# Designing a minibinder for a loop-rich face of a BsuPI domain

The surface this binder covers is mostly loop, bordered by a few strand residues, and it mixes aromatic, aliphatic and charged side chains. It belongs to an intracellular proteinase inhibitor BsuPI domain-containing protein from a Gemmatimonadaceae bacterium.

Target: MSRSRALGALAIAALGCVACSDRSSSLTRTGASGSALAYAGVDGQTQSLSLPARGEAAAQRTSAGTPISVNLRVTPGLDAVTFELIANNGGDIRHELRFANGQEVDFVVRDERGRDVWTWSDGRLFTQPMRTHLLEQHESRDYEVALQDPLLHGTFVAIARFRSENHPVTTQVVFTLP

Starting minibinder, 78 residues: MSEFTADDVAAYRRAARERGREIEIPVTFNGRPFRLYASPDGSWRASDEDGEQEGFISPELSAAESLRALRAVLASFR

In silico complex, binder last:
């Protein structure tokens, strides 16, 4: 399912949590109109974001010193929350993405008290060999996961980690679950 | 992503049987390295990197059940 791509990005840090959900991986699309939010980033950088629909949130971040940027989009749906991370090479040459192992990304949901209430990689197995992918000029690499049937309500921070060794980027966005 | 799946369990189980020898598969679980071993009889072992902690998974489990059991064994290592 395709969506409009006019996105700005802003990230905010939130602290610690104790609750977990063990739901994962299913897609449900739900759209609603949203508003722009502005937040301070986890690593001290700030980006603006534009929310295309109510409940849906997005943030974009560039790795320091590289042309690789990531865009995090969070889409709450009827029975799942979808998390999409897109890594894009905005530079003039191809770039190699190196990963230490098969876990190329991670996603965390953090509550208003700063507690991690869900981490996508918890309990997942990944192959260990180092991985390399070439990313051509203006090419993107997409990652999509889902948090199934969360028993969560309120305001949360979604944190996405692009775990490349040579182009590491972390971004985050605030979203709500009614 | 290179997540280790039930299809991988089935494939390595078959490969170990065809090879007639145990196959070692290095994996990452919760950010830590471990080793899985597929045996020719369809059983599995899991160990930490140094072999100090080990677990055994029965050959009669399905590929999906074996994957769940492997995760549970690795989660029990500390």
């Amino acid at each position: 399912m395709s969506r409009s791509r006019a996105l700005g990005a802003l990230a905010i840090a939130a602290l610690g949590c104790v609750a977990c959900s063990d739901r994962s991986s299913s897609l449900t699309r739900t759209g609603a109109s949203g508003s722009a939010l502005a937040y301070a980033g986890v690593d001290g950088q700030t980006q603006s974001l534009s929310l295309p629909a109510r409940g849906e949130a997005a943030a974009q971040r560039t790795s320091a010193g590289t042309p690789i940027s990531v865009n995090l989009r969070v889409t709450p749906g009827l029975d799942a929350v979808t998390f999409e991370l897109i890594a894009n090479n905005g530079g003039d040459i191809r770039h190699e993405l190196r990963f230490a192992n098969g876990q190329e990304v991670d996603f965390v949901v953090r509550d208003e008290r700063g507690r991690d209430v869900w981490t996508w990689s918890d309990g997942r197995l990944f192959t260990q060999p180092m991985r390399t992918h070439l990313l051509e000029q203006h090419e993107s690499r997409d990652y999509e996961v889902a948090l199934q049937d969360p028993l969560l309500h309120g305001t949360f921070v979604a944190i996405a980690r692009f775990r490349s060794e040579n182009h590491p980027v972390t971004t985050q966005v605030v979203f709500t679950l009614p | 992503m290179s997540e280790f799946t039930a299809d991988d369990v089935a494939a390595y189980r078959r490969a170990a049987r065809e090879r007639g020898r145990e196959i070692e598969i290095p994996v990452t679980f919760n950010g830590r390295p471990f080793r899985l071993y597929a045996s020719p009889d369809g059983s599995w072992r899991a160990s930490d990197e140094d072999g100090e902690q080990e677990g055994f998974i029965s050959p009669e489990l399905s590929a999906a059940e074996s994957l769940r059991a492997l995760r549970a064994v690795l989660a029990s290592f500390r």

Every structure and outcome here is computed, not measured. Each variant is made from the best design so far, the incumbent, and compared with it. The starting design cannot be placed on the target with confidence.

## The loop after the first strand

Computationally, the binder carrying D8S and N30Y binds better than the start and becomes the incumbent. It now has a defined pose, with Y30 resting against target D122 and G123 and hydrogen bonding to the glycine's backbone. A flat ring plausibly suits a spot where glycine leaves the main chain accessible. S8, in the first helix, makes no lasting contact, though its contribution cannot be separated.

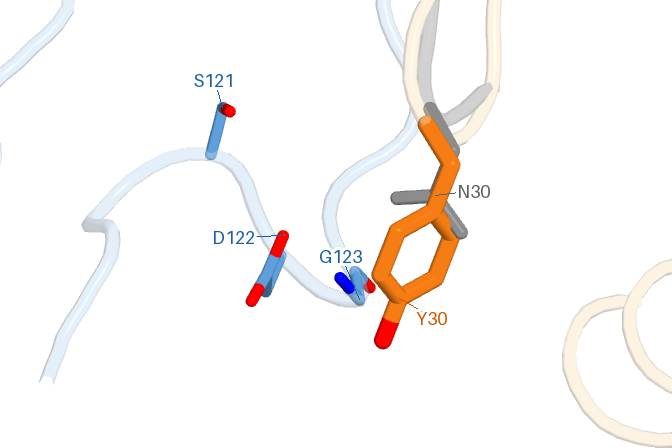
N30Y beside target S121, D122 and G123, with the old side chain gray, the new one orange and the target blue. These views use one predicted model apiece and draw its polar contacts as dashes; the text counts only contacts that most of the models share.

## The N-terminal loop, first strand and second helix

The M1F, L67E and L74R variant is predicted to be a weaker binder and is dropped. In the incumbent, M1 nestles among target Q103, E104, V105, W120 and F126, while both second-helix leucines graze target L125. The variant has no reliable pose. Putting charges in place of those leucines may disturb the binder's own packing.

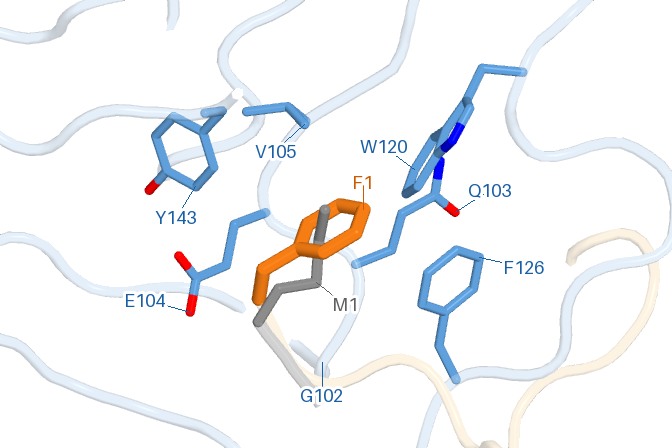
M1F overlaid on the earlier pose, near target V105, W120, F126 and Y143.

Together, V27M, T28E and L67M seem to diminish predicted affinity sharply, so the incumbent stays. Its first strand holds V27 against target L125 and makes backbone hydrogen bonds from V27 to target Q128 and from T28 to target F126. The variant cannot be docked convincingly, perhaps because it gives up beta-branched residues, which favor strands.

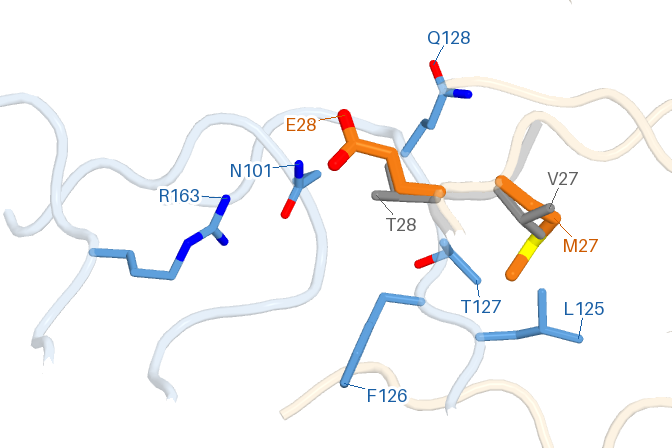
V27M and T28E overlaid on the earlier pose, near target N101 and L125 through Q128.

With M1F, E3R and F4V, modelled binding holds about level, and the variant is not kept. F1 loses the methionine's packing and makes a backbone hydrogen bond to target T127. R3 turns a salt bridge with target R124 into a meeting of like charges. V4 keeps the packing and backbone bond to target L125, and binder T28 gains contact with target Q128. The contacts do not explain why the losses cost so little.

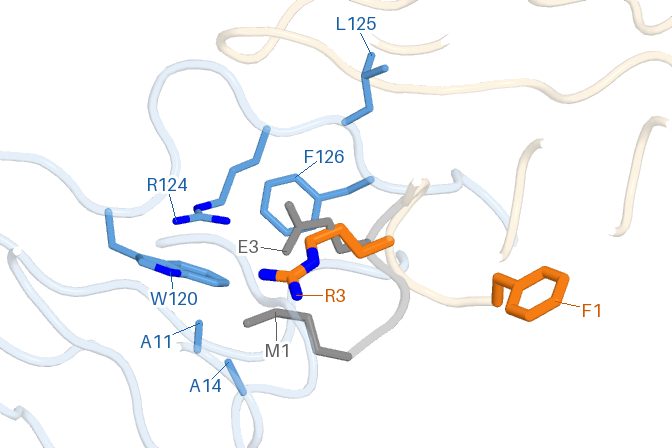
M1F and E3R with target W120, R124, L125 and F126.

For the T28I variant, the predicted strength of binding grows greatly, making it the incumbent. This first-strand position keeps its backbone bond to target F126 and now also packs against target N101 and Q128. Isoleucine retains threonine's branching and adds nonpolar surface, probably filling the space better. Elsewhere, binder M1 reaches target Y143, S2 moves a hydrogen bond from target R131 to T127, and V27 loses its bond to target Q128.

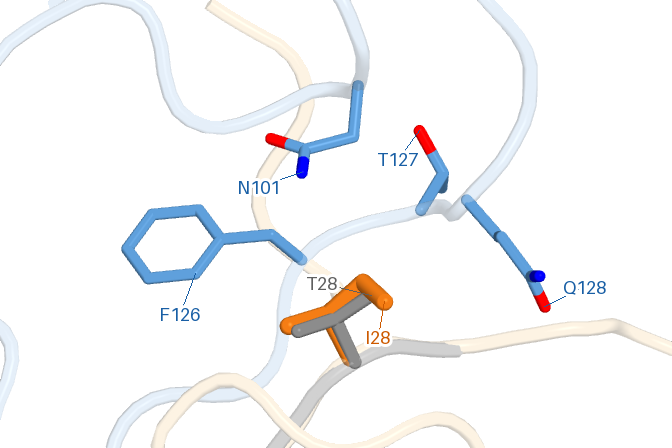
T28I with target N101, F126, T127 and Q128.

With S2A, A11E and P26G in place, computed binding is stronger, and all are carried forward. A2 gives up the serine's side-chain hydrogen bond but keeps its backbone bonds to target G102 and T127. G26 loses the proline's packing against target Q128 while preserving the backbone pairing. Position 11, in the first helix, has no steady contact either way. No new contact accounts for the gain.

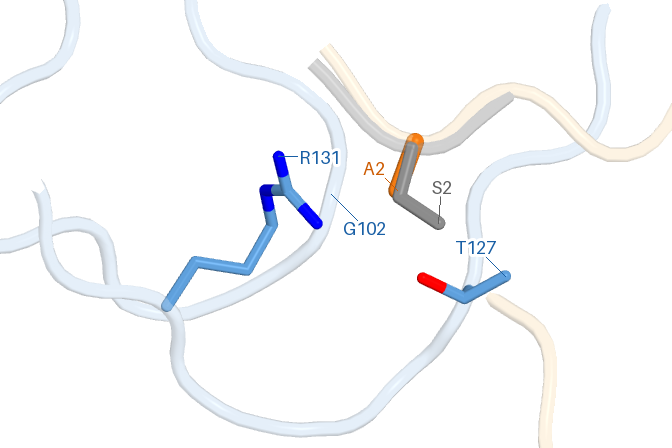
S2A with target G102, T127 and R131.

## Around the target's R124 and R131

Computationally, the binder carrying M1E and R68I binds comparably to the incumbent, which stays. Glutamate abandons the methionine's largely hydrophobic site, leaving a backbone hydrogen bond to target T127. The pose shifts, and binder A2 trades its backbone bond with target G102 for packing. Position 68, in the second helix, remains out of steady contact. The methionine seems less essential than its snug fit suggests.

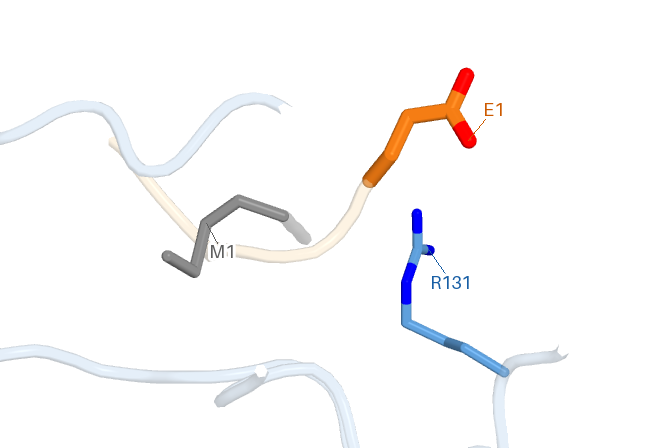
M1E with target R131.

The E3Q, F29Y and L36A variant is a weaker binder in the prediction and is set aside. Q3 reaches target W120 but reduces the salt bridge with target R124 to a neutral hydrogen bond. Y29 touches target G123 and L125, as F29 did. The pose shifts: binder V27 leaves target L125 and binder L70 moves in. The lost charge may matter, or shrinking L36, a second-strand residue off the interface, may alter the fold.

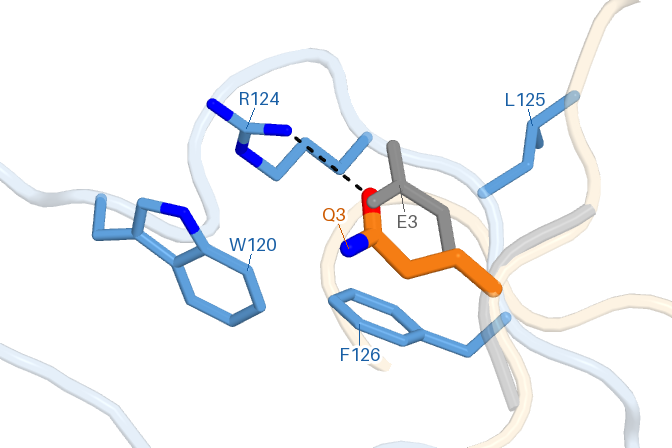
E3Q with target W120, R124, L125 and F126.

A2T, E3D and F56I seem to diminish modelled affinity severely and are discarded. D3 still touches target F126 but loses the salt bridge to target R124, plausibly because aspartate is shorter than glutamate. T2 keeps its backbone bonds and adds a hydrogen bond to target R131, but no longer packs against target T127. Position 56, in the fourth strand, stays off the interface. The pose also moves, so the cause is uncertain.

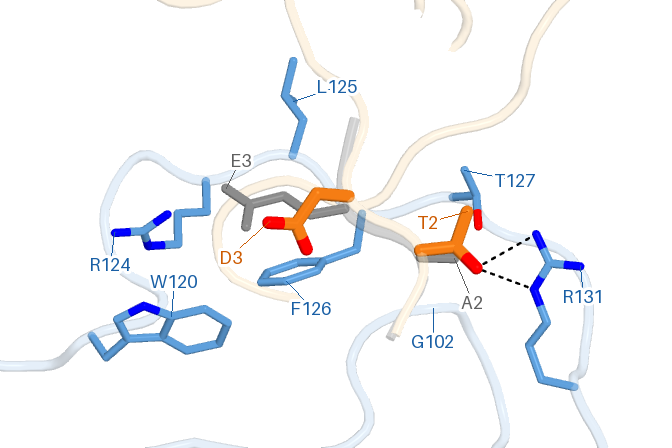
A2T and E3D with target G102, R124, F126, T127 and R131.

## Around the target's L125 and along the first strand

With F4I and E65M, predicted binding improves, giving a new incumbent. Like the phenylalanine before it, I4 lies against target L125 and pairs with its backbone. Position 65, in the second helix, has no lasting contact before or after, and binder A2 loses a backbone hydrogen bond to target T127. A compact aliphatic side chain may fit the leucine better, but the contacts leave this open.

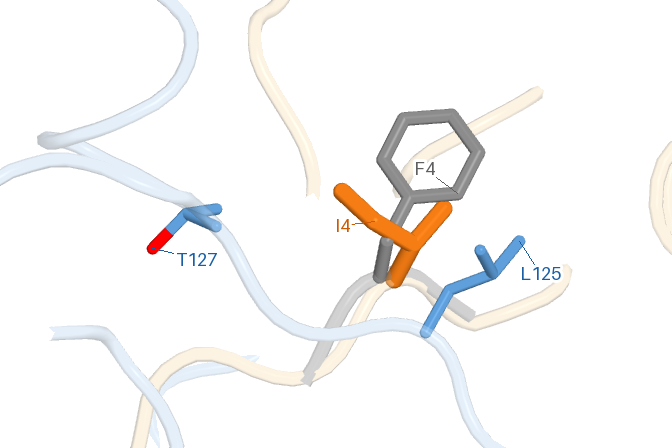
F4I with target L125 and T127.

For the I25D, Y30Q and Y37W variant, the expected strength of binding shrinks drastically, and the incumbent stands. No trustworthy pose emerges. Q30 removes the ring that covered target D122 and G123. Strand residues I25 and Y37 had no steady target contact, so any harm from replacing them may act through the fold.

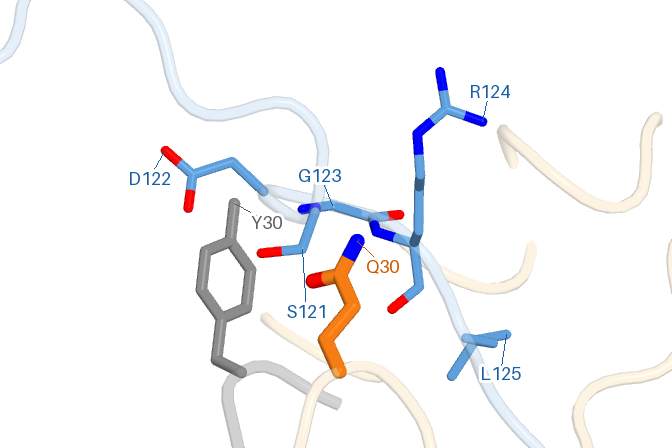
Y30Q overlaid on the earlier pose, near target S121 through L125.

With M1F and F29V in place, computed binding is much weaker, and neither is kept. F1 reaches target V105, W120, Y143 and V145 but loses the methionine's contacts with Q103, E104 and F126. V29 still meets target G123 and L125, adding R124. As the pose shifts, binder L74 takes over from V27 against target L125, and Y30 loses its hydrogen bond. The smaller residue at 29 may seat the strand less well.

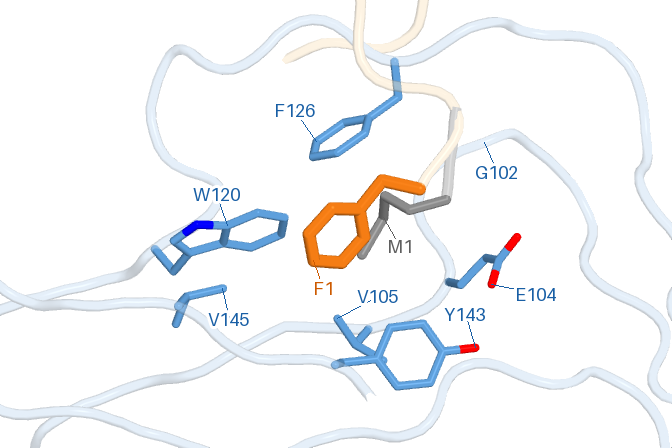
M1F with target V105, W120, Y143 and V145.

Computationally, the binder carrying I4L, E24K and L36A binds less well than the incumbent and is dropped. L4 keeps the contacts with target L125 and adds T127, while positions 24 and 36 stay off the interface. As in the earlier variant containing L36A, binder V27 leaves target L125, L70 arrives there, and I28 gains contact with target F126. The repetition suggests that L36 supports the interface from within the binder.

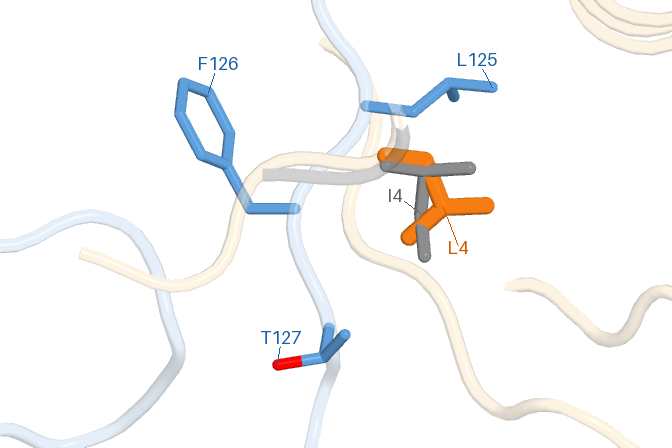
I4L with target L125, F126 and T127.

The F29N variant is predicted to be a weaker binder and is not adopted. Asparagine hydrogen bonds to the backbone of target R124 and still touches L125, but loses the ring's contact with G123. Binder L74 again takes over from V27 against target L125. The new polar bond apparently cannot repay the lost aromatic packing.

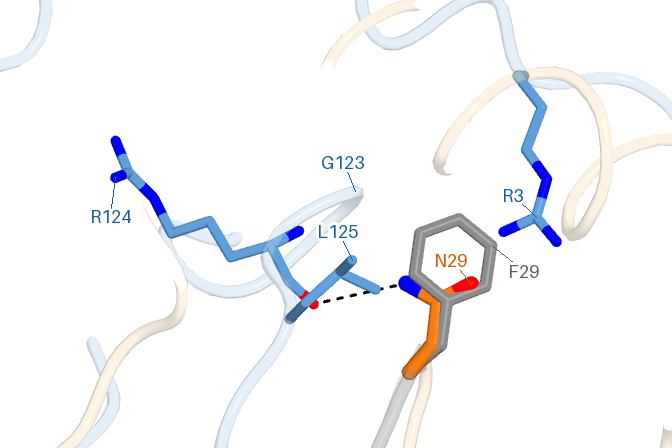
F29N with target G123, R124 and L125.

E24S seems to leave predicted affinity intact, and the incumbent stays. Neither side chain at this first-strand position holds a steady contact with the target, which fits the neutral result.

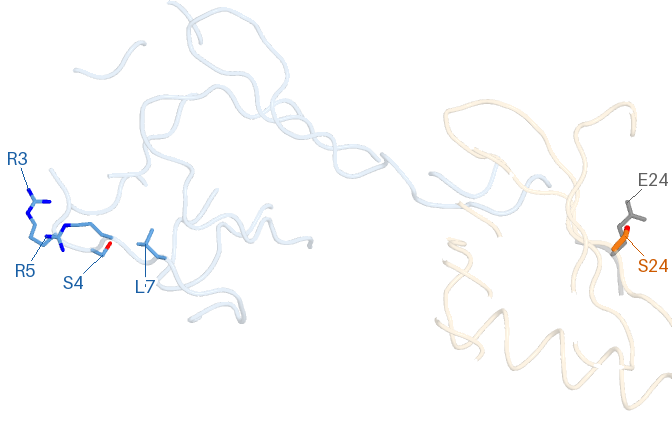
E24S with target R3, S4, R5 and L7.

## The whole interface

The best design carries S2A, F4I, D8S, A11E, P26G, T28I, N30Y and E65M. It is predicted to bind far better than the start, with a confidently modelled interface.

Final sequence: MAEITADSVAEYRRAARERGREIEIGVIFYGRPFRLYASPDGSWRASDEDGEQEGFISPELSAAMSLRALRAVLASFR

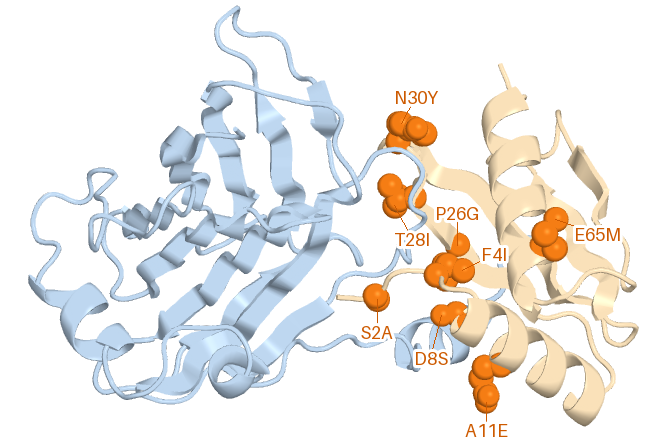
The final complex, with the target pale blue, the binder pale orange and side chains that differ from the start as orange spheres.

The predictions favor a binder that pairs its backbone with the target's L125 to Q128 stretch, using positions 2, 4, 26 and 28. Binder R35 and R71 add hydrogen bonds to target Q128 and G123, respectively, though neither is varied.

The clearest side-chain preferences are isoleucine over threonine at 28 and phenylalanine over asparagine at 29, each shown by a lone replacement. Combined replacements point less firmly to a small residue at 2, glutamate at 3 to reach target R124, isoleucine at 4 and valine at 27 against target L125, and tyrosine at 30 over target G123. Methionine at 1 fits the site beside target W120, although some variants do about as well without it.

The predictions disfavor variants that break the salt bridge by shortening or neutralizing E3, shrink F29, or put charged or small residues in place of hydrophobic supports such as I25, L36, L67 and L74. Above all, they favor keeping binder V27 against target L125: every variant that loses this contact fares worse, whatever it gains elsewhere.